Student: The target is a DUF306 domain-containing protein from Trypanosomatidae, with this sequence: MEMKSLIGKYRVLSVNGRPAPAGVTVEFKPGENSGTIQMHAKVANFMNGQLKLGNRKLSGTLVSTMMLGSDDLMNIENALSQGFMDGMAYTVHDGGKLTLKSNTHTIKLVPA

The starting binder is this nanobody: EVQLVESGGGVVQPGGSLRLSCAASGFTFSTLNLYWYRQAAGIERELIASITPEDRTNYVDSVKGRFTISRDNSENTMYLQMNSLRAEDTGLYYCTAREAIPVGPGLYLFNFYWGQGTLVTVSS

Structure prediction before any mutation:
């Protein structure tokens, strides 16, 4: 599975059709091990994790700080944490746009 | 073993009331963030209410003033009081819990749990 199309910094546009607050970002970098990708997110909290790439899904657990944010920010953090824990299907579109889809959430992202 | 079990769903006329319960077992209940989601046919699940361990609540606009989330830590139970029910409130109602597990100074890992859902039908 070619990970190069995922590497980069993104701005979150929406979660389940609800626009994200400004400044919400997700960054993917090559992981520490073969077949892994490092994820950093800035939401209300800083969230980090090493994700396994396989079967067109990204999966892994995230570690986070525990600051209280707005409901929209907390919803985005839950969508990321739960989605990657369950396995997040990804689709890369023209222009580097990215859709992440879990059992409960669809997250749309654009290059930042 | 951890479990969330919803109850209290049923059929009610518009303008009526229902109280949903979510019984939790296998948790340190007082530390959970708790949520109600609902799902109408053909629609993705919608977060409608939340309550923190500190009893801070939030609601989506469509239910504000009509629904009240609450928790009783002595009974390990969360509630959703639903008043002034409307046809558009019809759906499957899920309770969920987010468990925070400390993994270092100021760092947490989250586990998420879902109940099976309880059906609410608002019809004349």
């Amino acid at each position: 599975m070619e990970m190069k199309s995922l590497i980069g910094k993104y701005r979150v546009l929406s979660v389940n059709g609800r626009p994200a607050p400004a400044g919400v970002t997700v960054e993917f970098k090559p992981g520490e091990n073969s077949g892994t990708i490092q994820m950093h997110a800035k939401v209300a909290n800083f969230m980090n994790g090493q994700l396994k790439l396989g079967n067109r899904k990204l999966s892994g657990t995230l570690v986070s700080t525990m600051m209280l944010g707005s409901d929209d920010l907390m919803n985005i953090e839950n969508a990321l944490s739960q989605g990657f824990m369950d396995g997040m299907a990804y689709t890369v579109h023209d222009g580097g746009k990215l859709t992440l889809k879990s059992n409960t959430h669809t997250i749309k992202l654009v290059p930042a | 073993e951890v479990q969330l079990v919803e109850s209290g769903g049923g059929v009610v006329q518009p303008g009526g009331s229902l109280r949903l319960s979510c019984a939790a077992s296998g948790f340190t209940f007082s530390t959970l963030n708790l949520y109600w989601y609902r799902q109408a046919a053909g629609i993705e699940r919608e977060l409608i209410a939340s309550i923190t361990p500190e009893d801070r609540t939030n609601y989506v606009d469509s239910v504000k003033g009509r629904f009240t989330i609450s928790r009783d830590n002595s009974e390990n139970t969360m509630y959703l009081q639903m008043n002034s029910l409307r046809a558009e409130d019809t759906g499957l109602y899920y309770c969920t819990a987010r468990e925070a597990i400390p993994v270092g100074p100021g760092l947490y890992l989250f586990n998420f749990y879902w109940g099976q859902g309880t059906l609410v039908t608002v019809s004349s």

Where do they meet?

Tutor: All the structures and binding outcomes here are computed predictions, not measurements. The nanobody's third binding loop, CDR3, lies along target residues Thr61 to Met66 and reaches a helical surface bearing Asn78, Ser81, Gln82 and Met85. CDR1 also meets target Asn78, CDR2 touches target Leu68 and Asp71, and the framework rests against target Thr104. Numbering is sequential along each chain and follows no antibody scheme.

Student: Binder Arg98, in CDR3, hydrogen-bonds to target Asn78. Is R98L a predicted upgrade or downgrade?

Tutor: A large downgrade, so Arg98 stays. The nanobody can no longer be placed on the target with confidence. Leucine's side chain cannot hydrogen-bond, which probably removes an important polar anchor.

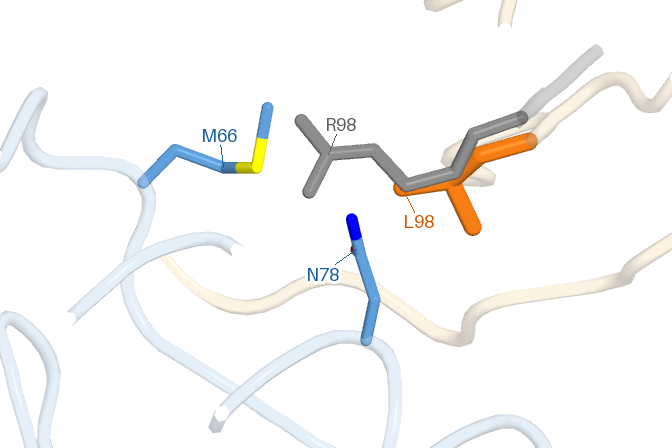
R98L is shown with the old side chain in gray, the new one in orange, and target Met66 and Asn78 in blue. Throughout, dashed lines are the polar contacts of just the one model drawn; the discussion ignores those that don't recur across predictions.

Student: Binder Ser30, in CDR1, has no consistent contact with the target. Is S30R expected to bind worse than the starting design?

Tutor: No, about equally, and it is not carried forward. Arginine finds no lasting partner either, so the extra length and charge seem to fall outside the interface.

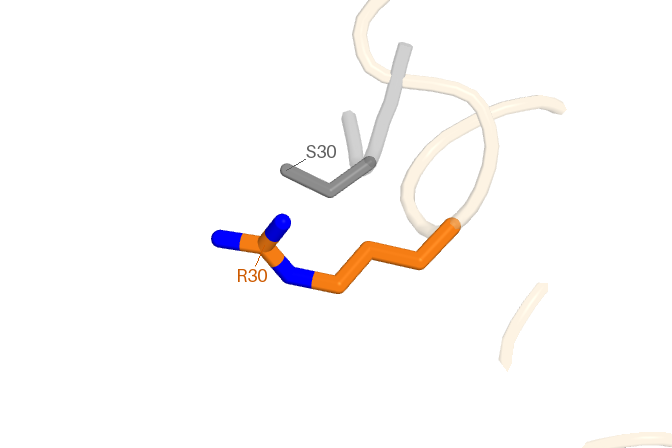
S30R is shown with no target residue close enough to draw.

Student: Binder Ala100, in CDR3, touches target Met66. Would dropping A100L from the panel mean missing a better binder?

Tutor: No, predicted binding is about the same, so alanine stays. Leucine still touches target Met66. Elsewhere, binder Tyr37, Leu47 and Arg98 gain contacts with target Asn75, Asp71 and Met74 respectively, while binder Tyr35, Leu109 and Phe110 lose theirs. The gains and losses may cancel.

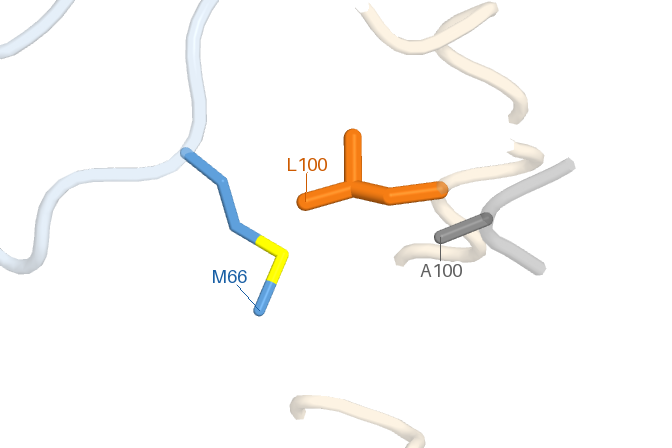
A100L is shown beside target Met66.

Student: Binder Phe112, in CDR3, sits against target Asn78, Ser81, Gln82 and Met85. Is the F112W design predicted to bind more strongly or more weakly?

Tutor: Much more strongly, and it becomes the best design so far. Tryptophan keeps those contacts and adds a hydrogen bond to target Ser81. Its larger ring, with an NH donor, probably suits this partly polar surface. Backbone hydrogen bonds also form from binder Arg45 to target Asn103 and from binder Phe110 to target Leu62. Phe110 now touches target Ser81 too, while binder Asn58 stops resting against target Asp71.

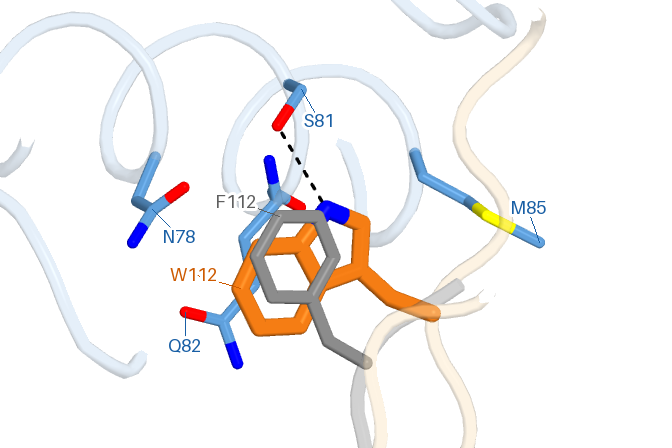
F112W is shown with target Asn78, Ser81, Gln82 and Met85.

Student: With Trp112 in place, binder Arg56 in CDR2 has no stable target contact. Is R56M harmful or helpful?

Tutor: Very harmful, by the prediction, so arginine stays. Methionine has no stable contact either, and binder Glu44 gains a hydrogen bond to target Thr106. These contacts do not explain the decline.

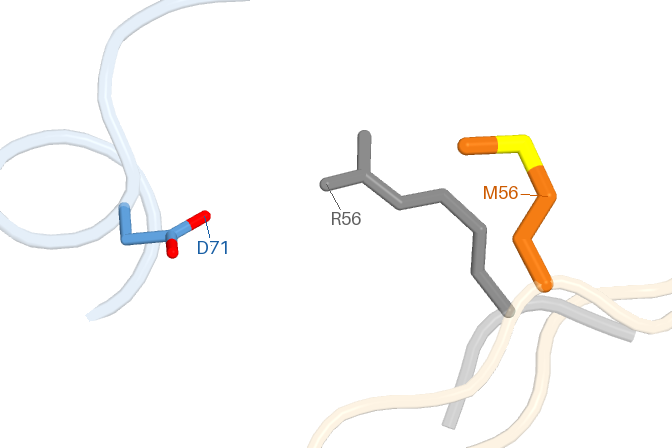
R56M is shown with target Asp71.

Student: Binder Trp112 covers the helical patch and hydrogen-bonds to target Ser81. Is W112N an upgrade or a downgrade?

Tutor: A large predicted downgrade, and it is set aside. No reliable binding arrangement emerges. Asparagine can donate a hydrogen bond, but it probably cannot replace the broad surface of an aromatic ring.

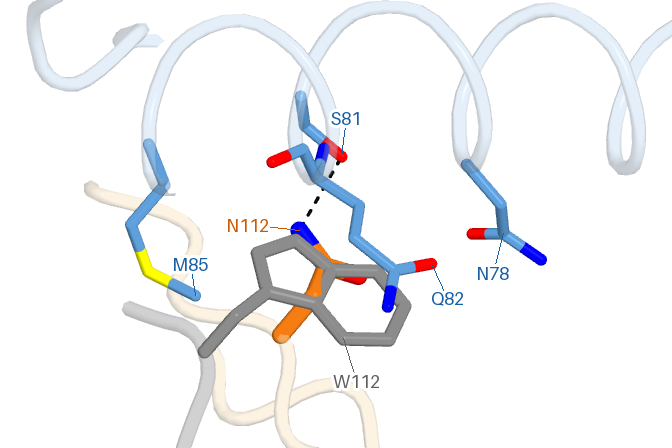
W112N is shown with target Asn78, Ser81, Gln82 and Met85.

Student: Binder Leu109, in CDR3, touches target Thr61 and Val63. Is L109M worse than the best design so far?

Tutor: No, modelled binding is equivalent, and leucine stays. Methionine keeps only the contact with target Thr61. A flexible hydrophobic chain of similar size appears to be an adequate replacement.

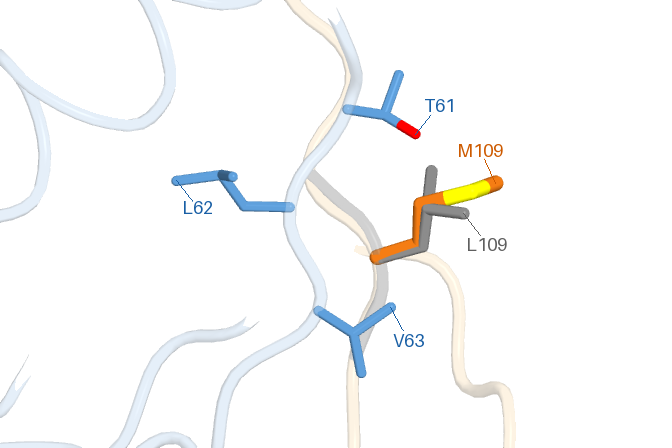
L109M is shown with target Thr61, Leu62 and Val63.

Student: R56S replaces binder Arg56, which has no regular partner on the target. Would leaving it out mean missing a better binder?

Tutor: No, leave it out, because predicted binding declines. Serine also lacks a regular partner, so direct contacts offer no explanation. Both methionine and serine remove a positive charge, so a longer-range attraction to target Asp71 might matter, though that is only an inference.

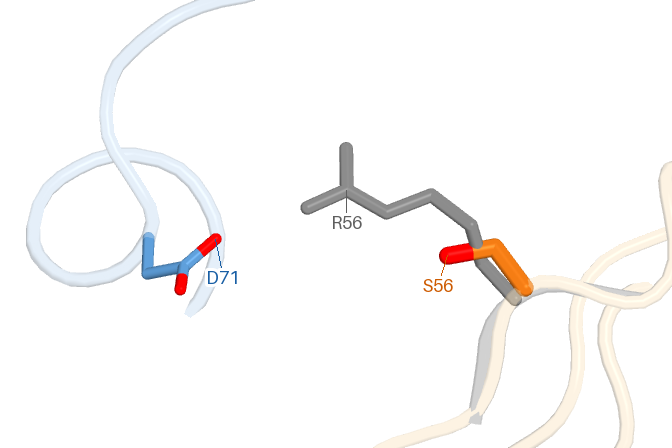
R56S is shown with target Asp71.

Student: Binder Tyr35, in CDR1, hydrogen-bonds to target Asn78. Does Y35H make a stronger or weaker binder?

Tutor: A far weaker one in the prediction, so tyrosine stays. Histidine makes no persistent contact, and the backbone bond between binder Arg45 and target Asn103 disappears. The shorter side chain probably cannot reach as far as tyrosine's hydroxyl.

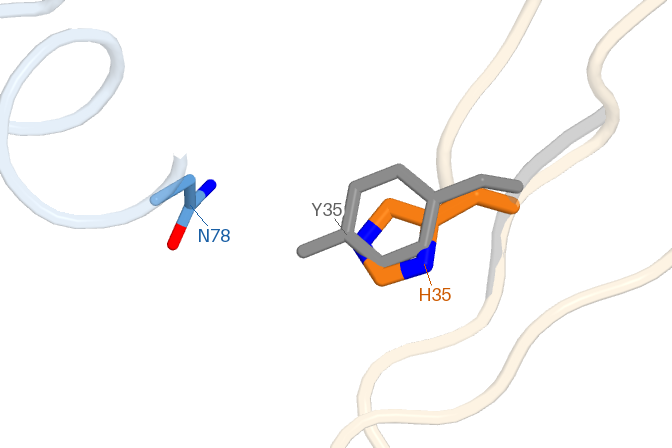
Y35H is shown with target Asn78.

Student: Binder Leu107, in CDR3, rests on target Val63 and Thr65. Is L107I expected to be harmful or helpful?

Tutor: Neither, apparently, and leucine is retained. Isoleucine loses target Thr65 but still meets Val63, which suggests that hydrophobic contact with the valine is enough.

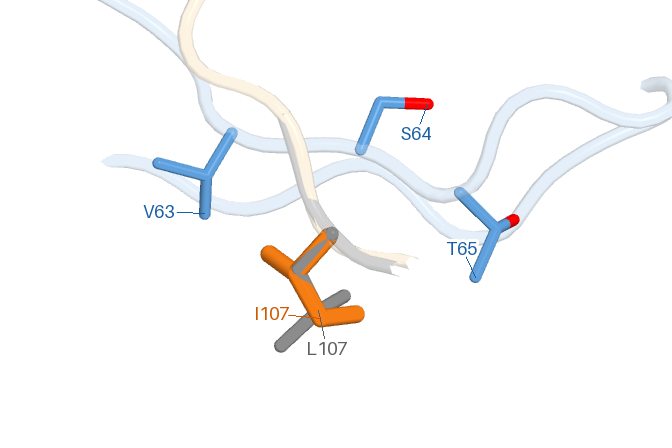
L107I is shown with target Val63, Ser64 and Thr65.

Student: Binder Gly106, in CDR3, only grazes target Ser64, Thr65 and Met66. Is G106M an upgrade or a downgrade?

Tutor: A sideways move in computed binding, so glycine stays. Methionine brushes the same residues just as lightly, so the added side chain seems to find nothing to settle against.

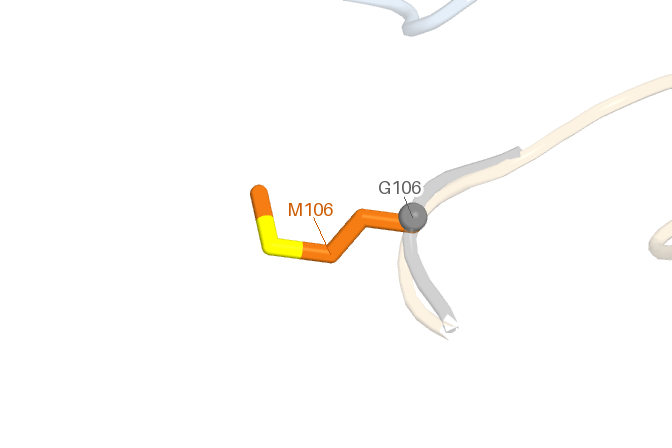
G106M is shown with no target residue near enough to draw.

Student: L107Q replaces the binder leucine that meets target Val63 and Thr65. Is it worse than the best design so far?

Tutor: Yes, it is predicted to bind worse and is not kept. Glutamine touches only target Val63, just as isoleucine does. Since isoleucine is tolerated, the likely cost lies in placing a polar amide against a hydrophobic side chain.

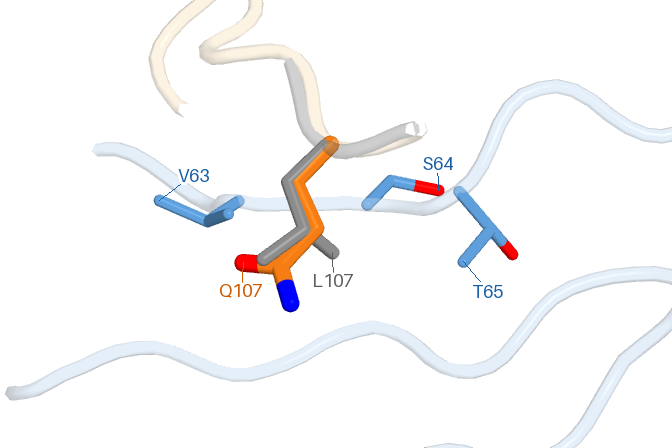
L107Q is shown with target Val63, Ser64 and Thr65.

Student: Binder Tyr108, in CDR3, shares a backbone hydrogen bond with target Ser64 and leans on target Met66. Would skipping Y108F mean missing a better binder?

Tutor: No, it is expected to bind about the same, so tyrosine stays. Phenylalanine preserves both interactions, suggesting that the ring and backbone do the work and the hydroxyl adds little.

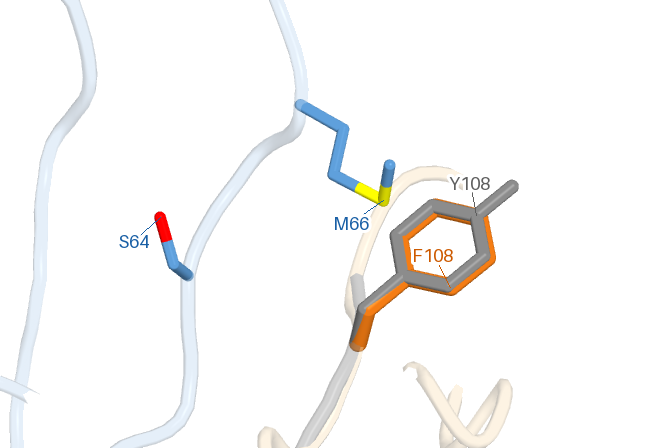
Y108F is shown with target Ser64 and Met66.

Student: Binder Phe110, in CDR3, pairs its backbone with target Leu62 and contacts target Ser64, Met66 and Ser81. Is the F110S design stronger or weaker?

Tutor: Far weaker in predicted binding, and it is set aside. The nanobody's position on the target becomes uncertain. Serine is probably too small and polar to fill the space between the target's strand and helix.

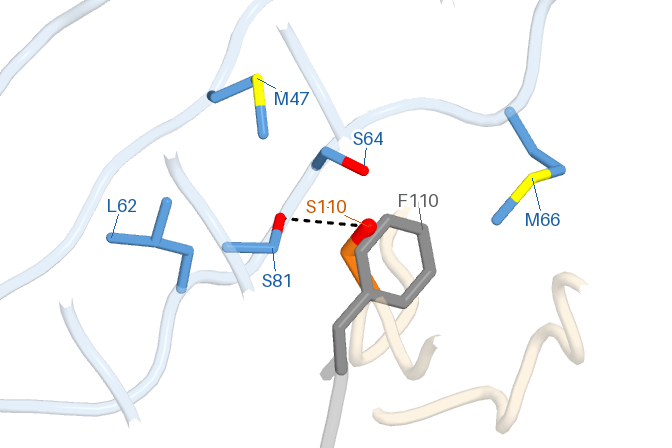
F110S is shown with target Met47, Leu62, Ser64, Met66 and Ser81.

Student: F110L replaces that same ring against target Ser64, Met66 and Ser81. Is it harmful or helpful?

Tutor: Helpful, according to the prediction, making F112W+F110L the best design so far. Leucine keeps the backbone bond to target Leu62 and the contacts with Ser64 and Ser81, but gives up Met66. Given the serine result, this spot seems to need hydrophobic bulk, with leucine perhaps fitting more comfortably than a rigid ring.

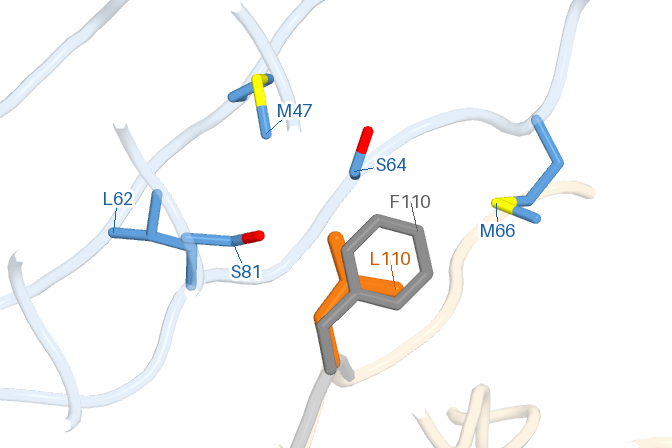
F110L is shown with target Met47, Leu62, Ser64, Met66 and Ser81.

Student: Binder Trp112 still lies on target Asn78, Ser81, Gln82 and Met85, with its bond to Ser81. Alongside binder Leu110, is W112N an upgrade or a downgrade?

Tutor: Again a large predicted downgrade, so tryptophan stays. The complex has no dependable arrangement, and binder Leu110 apparently cannot make up for the missing ring.

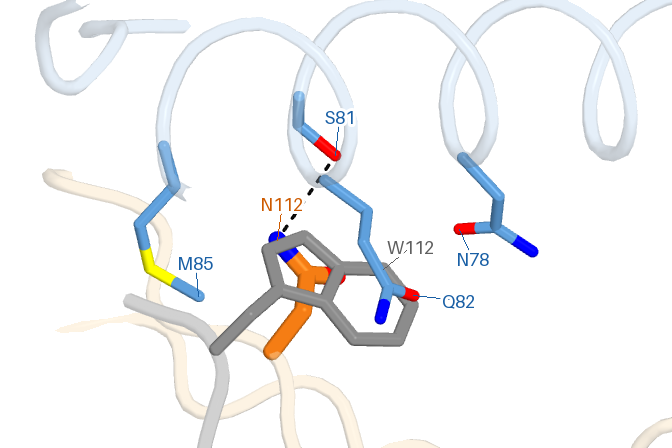
W112N is shown in the Leu110 design, with target Asn78, Ser81, Gln82 and Met85.

Student: Binder Leu109 now only skims target Thr61, Leu62 and Val63. Is L109I worse than the best design so far?

Tutor: Yes, modelled binding is far worse, so leucine stays. Isoleucine rests on target Thr61, but binder Val103 loses its contact with target Val63. Unlike leucine and methionine, isoleucine branches right beside the backbone, which may disturb the loop. That is tentative, because the methionine design has Phe110 as its neighbour.

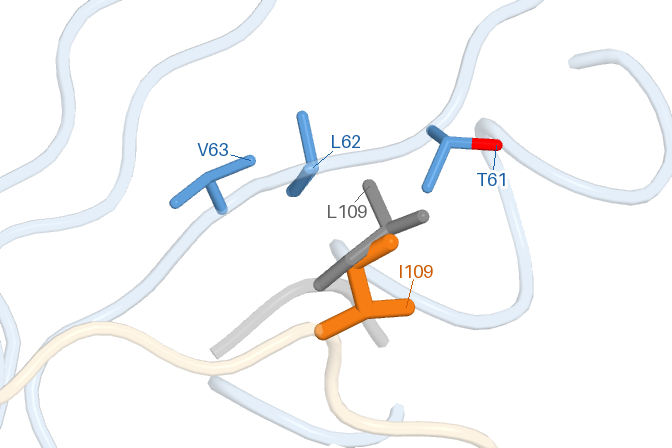
L109I is shown with target Thr61, Leu62 and Val63.

Student: Binder Tyr108 still bonds to the backbone of target Ser64 and touches target Met66. In the Leu110 design, would dropping Y108F mean missing a better binder?

Tutor: No, predicted binding is again about level, and tyrosine remains. Both interactions survive, so the hydroxyl looks dispensable in this setting too.

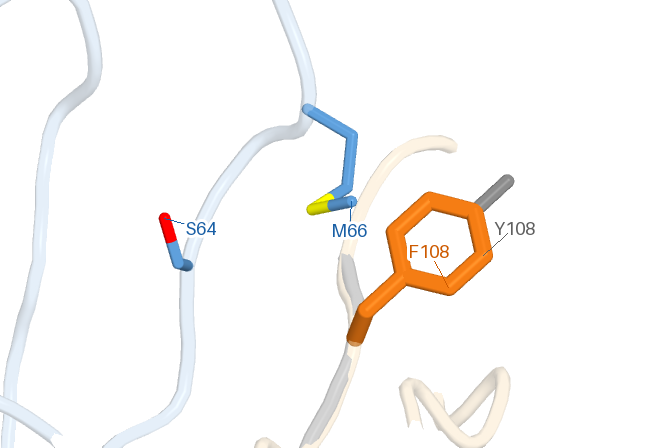
Y108F is shown in the Leu110 design, with target Ser64 and Met66.

Student: Binder Asn111, in CDR3, touches target Met85. Does N111L give a stronger or weaker binder?

Tutor: A stronger one by the prediction, and the substitution is kept. Leucine holds on to target Met85 and also reaches target Thr61. A nonpolar side chain plausibly suits the methionine and the threonine's methyl group better than an amide does.

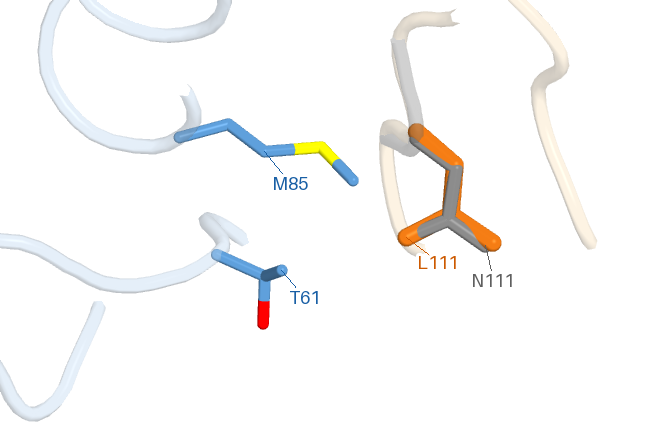
N111L is shown with target Thr61 and Met85.

Student: Which design comes out best overall?

Tutor: F110L+N111L+W112 describes the key stretch, where the three substitutions are F110L+N111L+F112W. This design is predicted to bind far better than the start, and its interface is modelled with confidence. Its sequence is: EVQLVESGGGVVQPGGSLRLSCAASGFTFSTLNLYWYRQAAGIERELIASITPEDRTNYVDSVKGRFTISRDNSENTMYLQMNSLRAEDTGLYYCTAREAIPVGPGLYLLLWYWGQGTLVTVSS

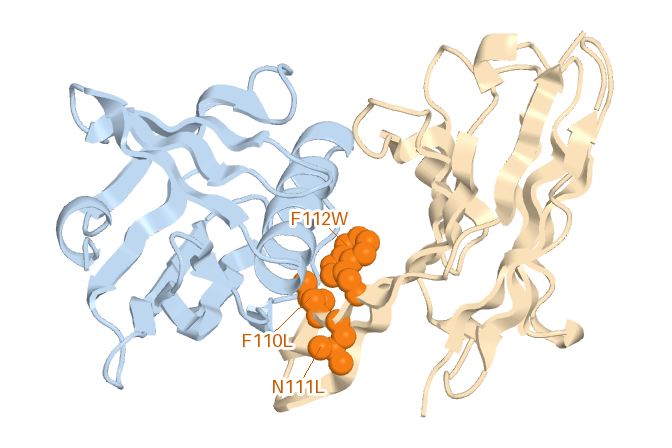
The whole final complex is shown with the target in pale blue, the binder in pale orange, and the side chains that differ from the start as orange spheres.

Student: So what does this target want from a binder?

Tutor: The predictions favor a CDR3 that pairs its backbone with the target's strand, from binder positions 108 and 110 to target Ser64 and Leu62. On the binder, they favor tryptophan at 112 to cover the helix and hydrogen-bond to target Ser81, leucine at 110 between strand and helix, and leucine at 111 against target Thr61 and Met85. Either leucine or isoleucine serves at binder 107 against target Val63, and either tyrosine or phenylalanine at binder 108 against target Met66.

Around that core, they favor keeping binder Tyr35 and Arg98 as hydrogen-bond partners for target Asn78, and binder Arg56 despite its unclear role. In the best design the framework also meets target Gln82, Asp86 and Thr104, though no substitution tests those contacts.

Extra bulk at binder 30, 100 or 106 brings no predicted gain. The changes the predictions weigh against are small polar side chains at binder 110 or 112, glutamine at 107, isoleucine at 109, and the loss of either hydrogen bond to target Asn78.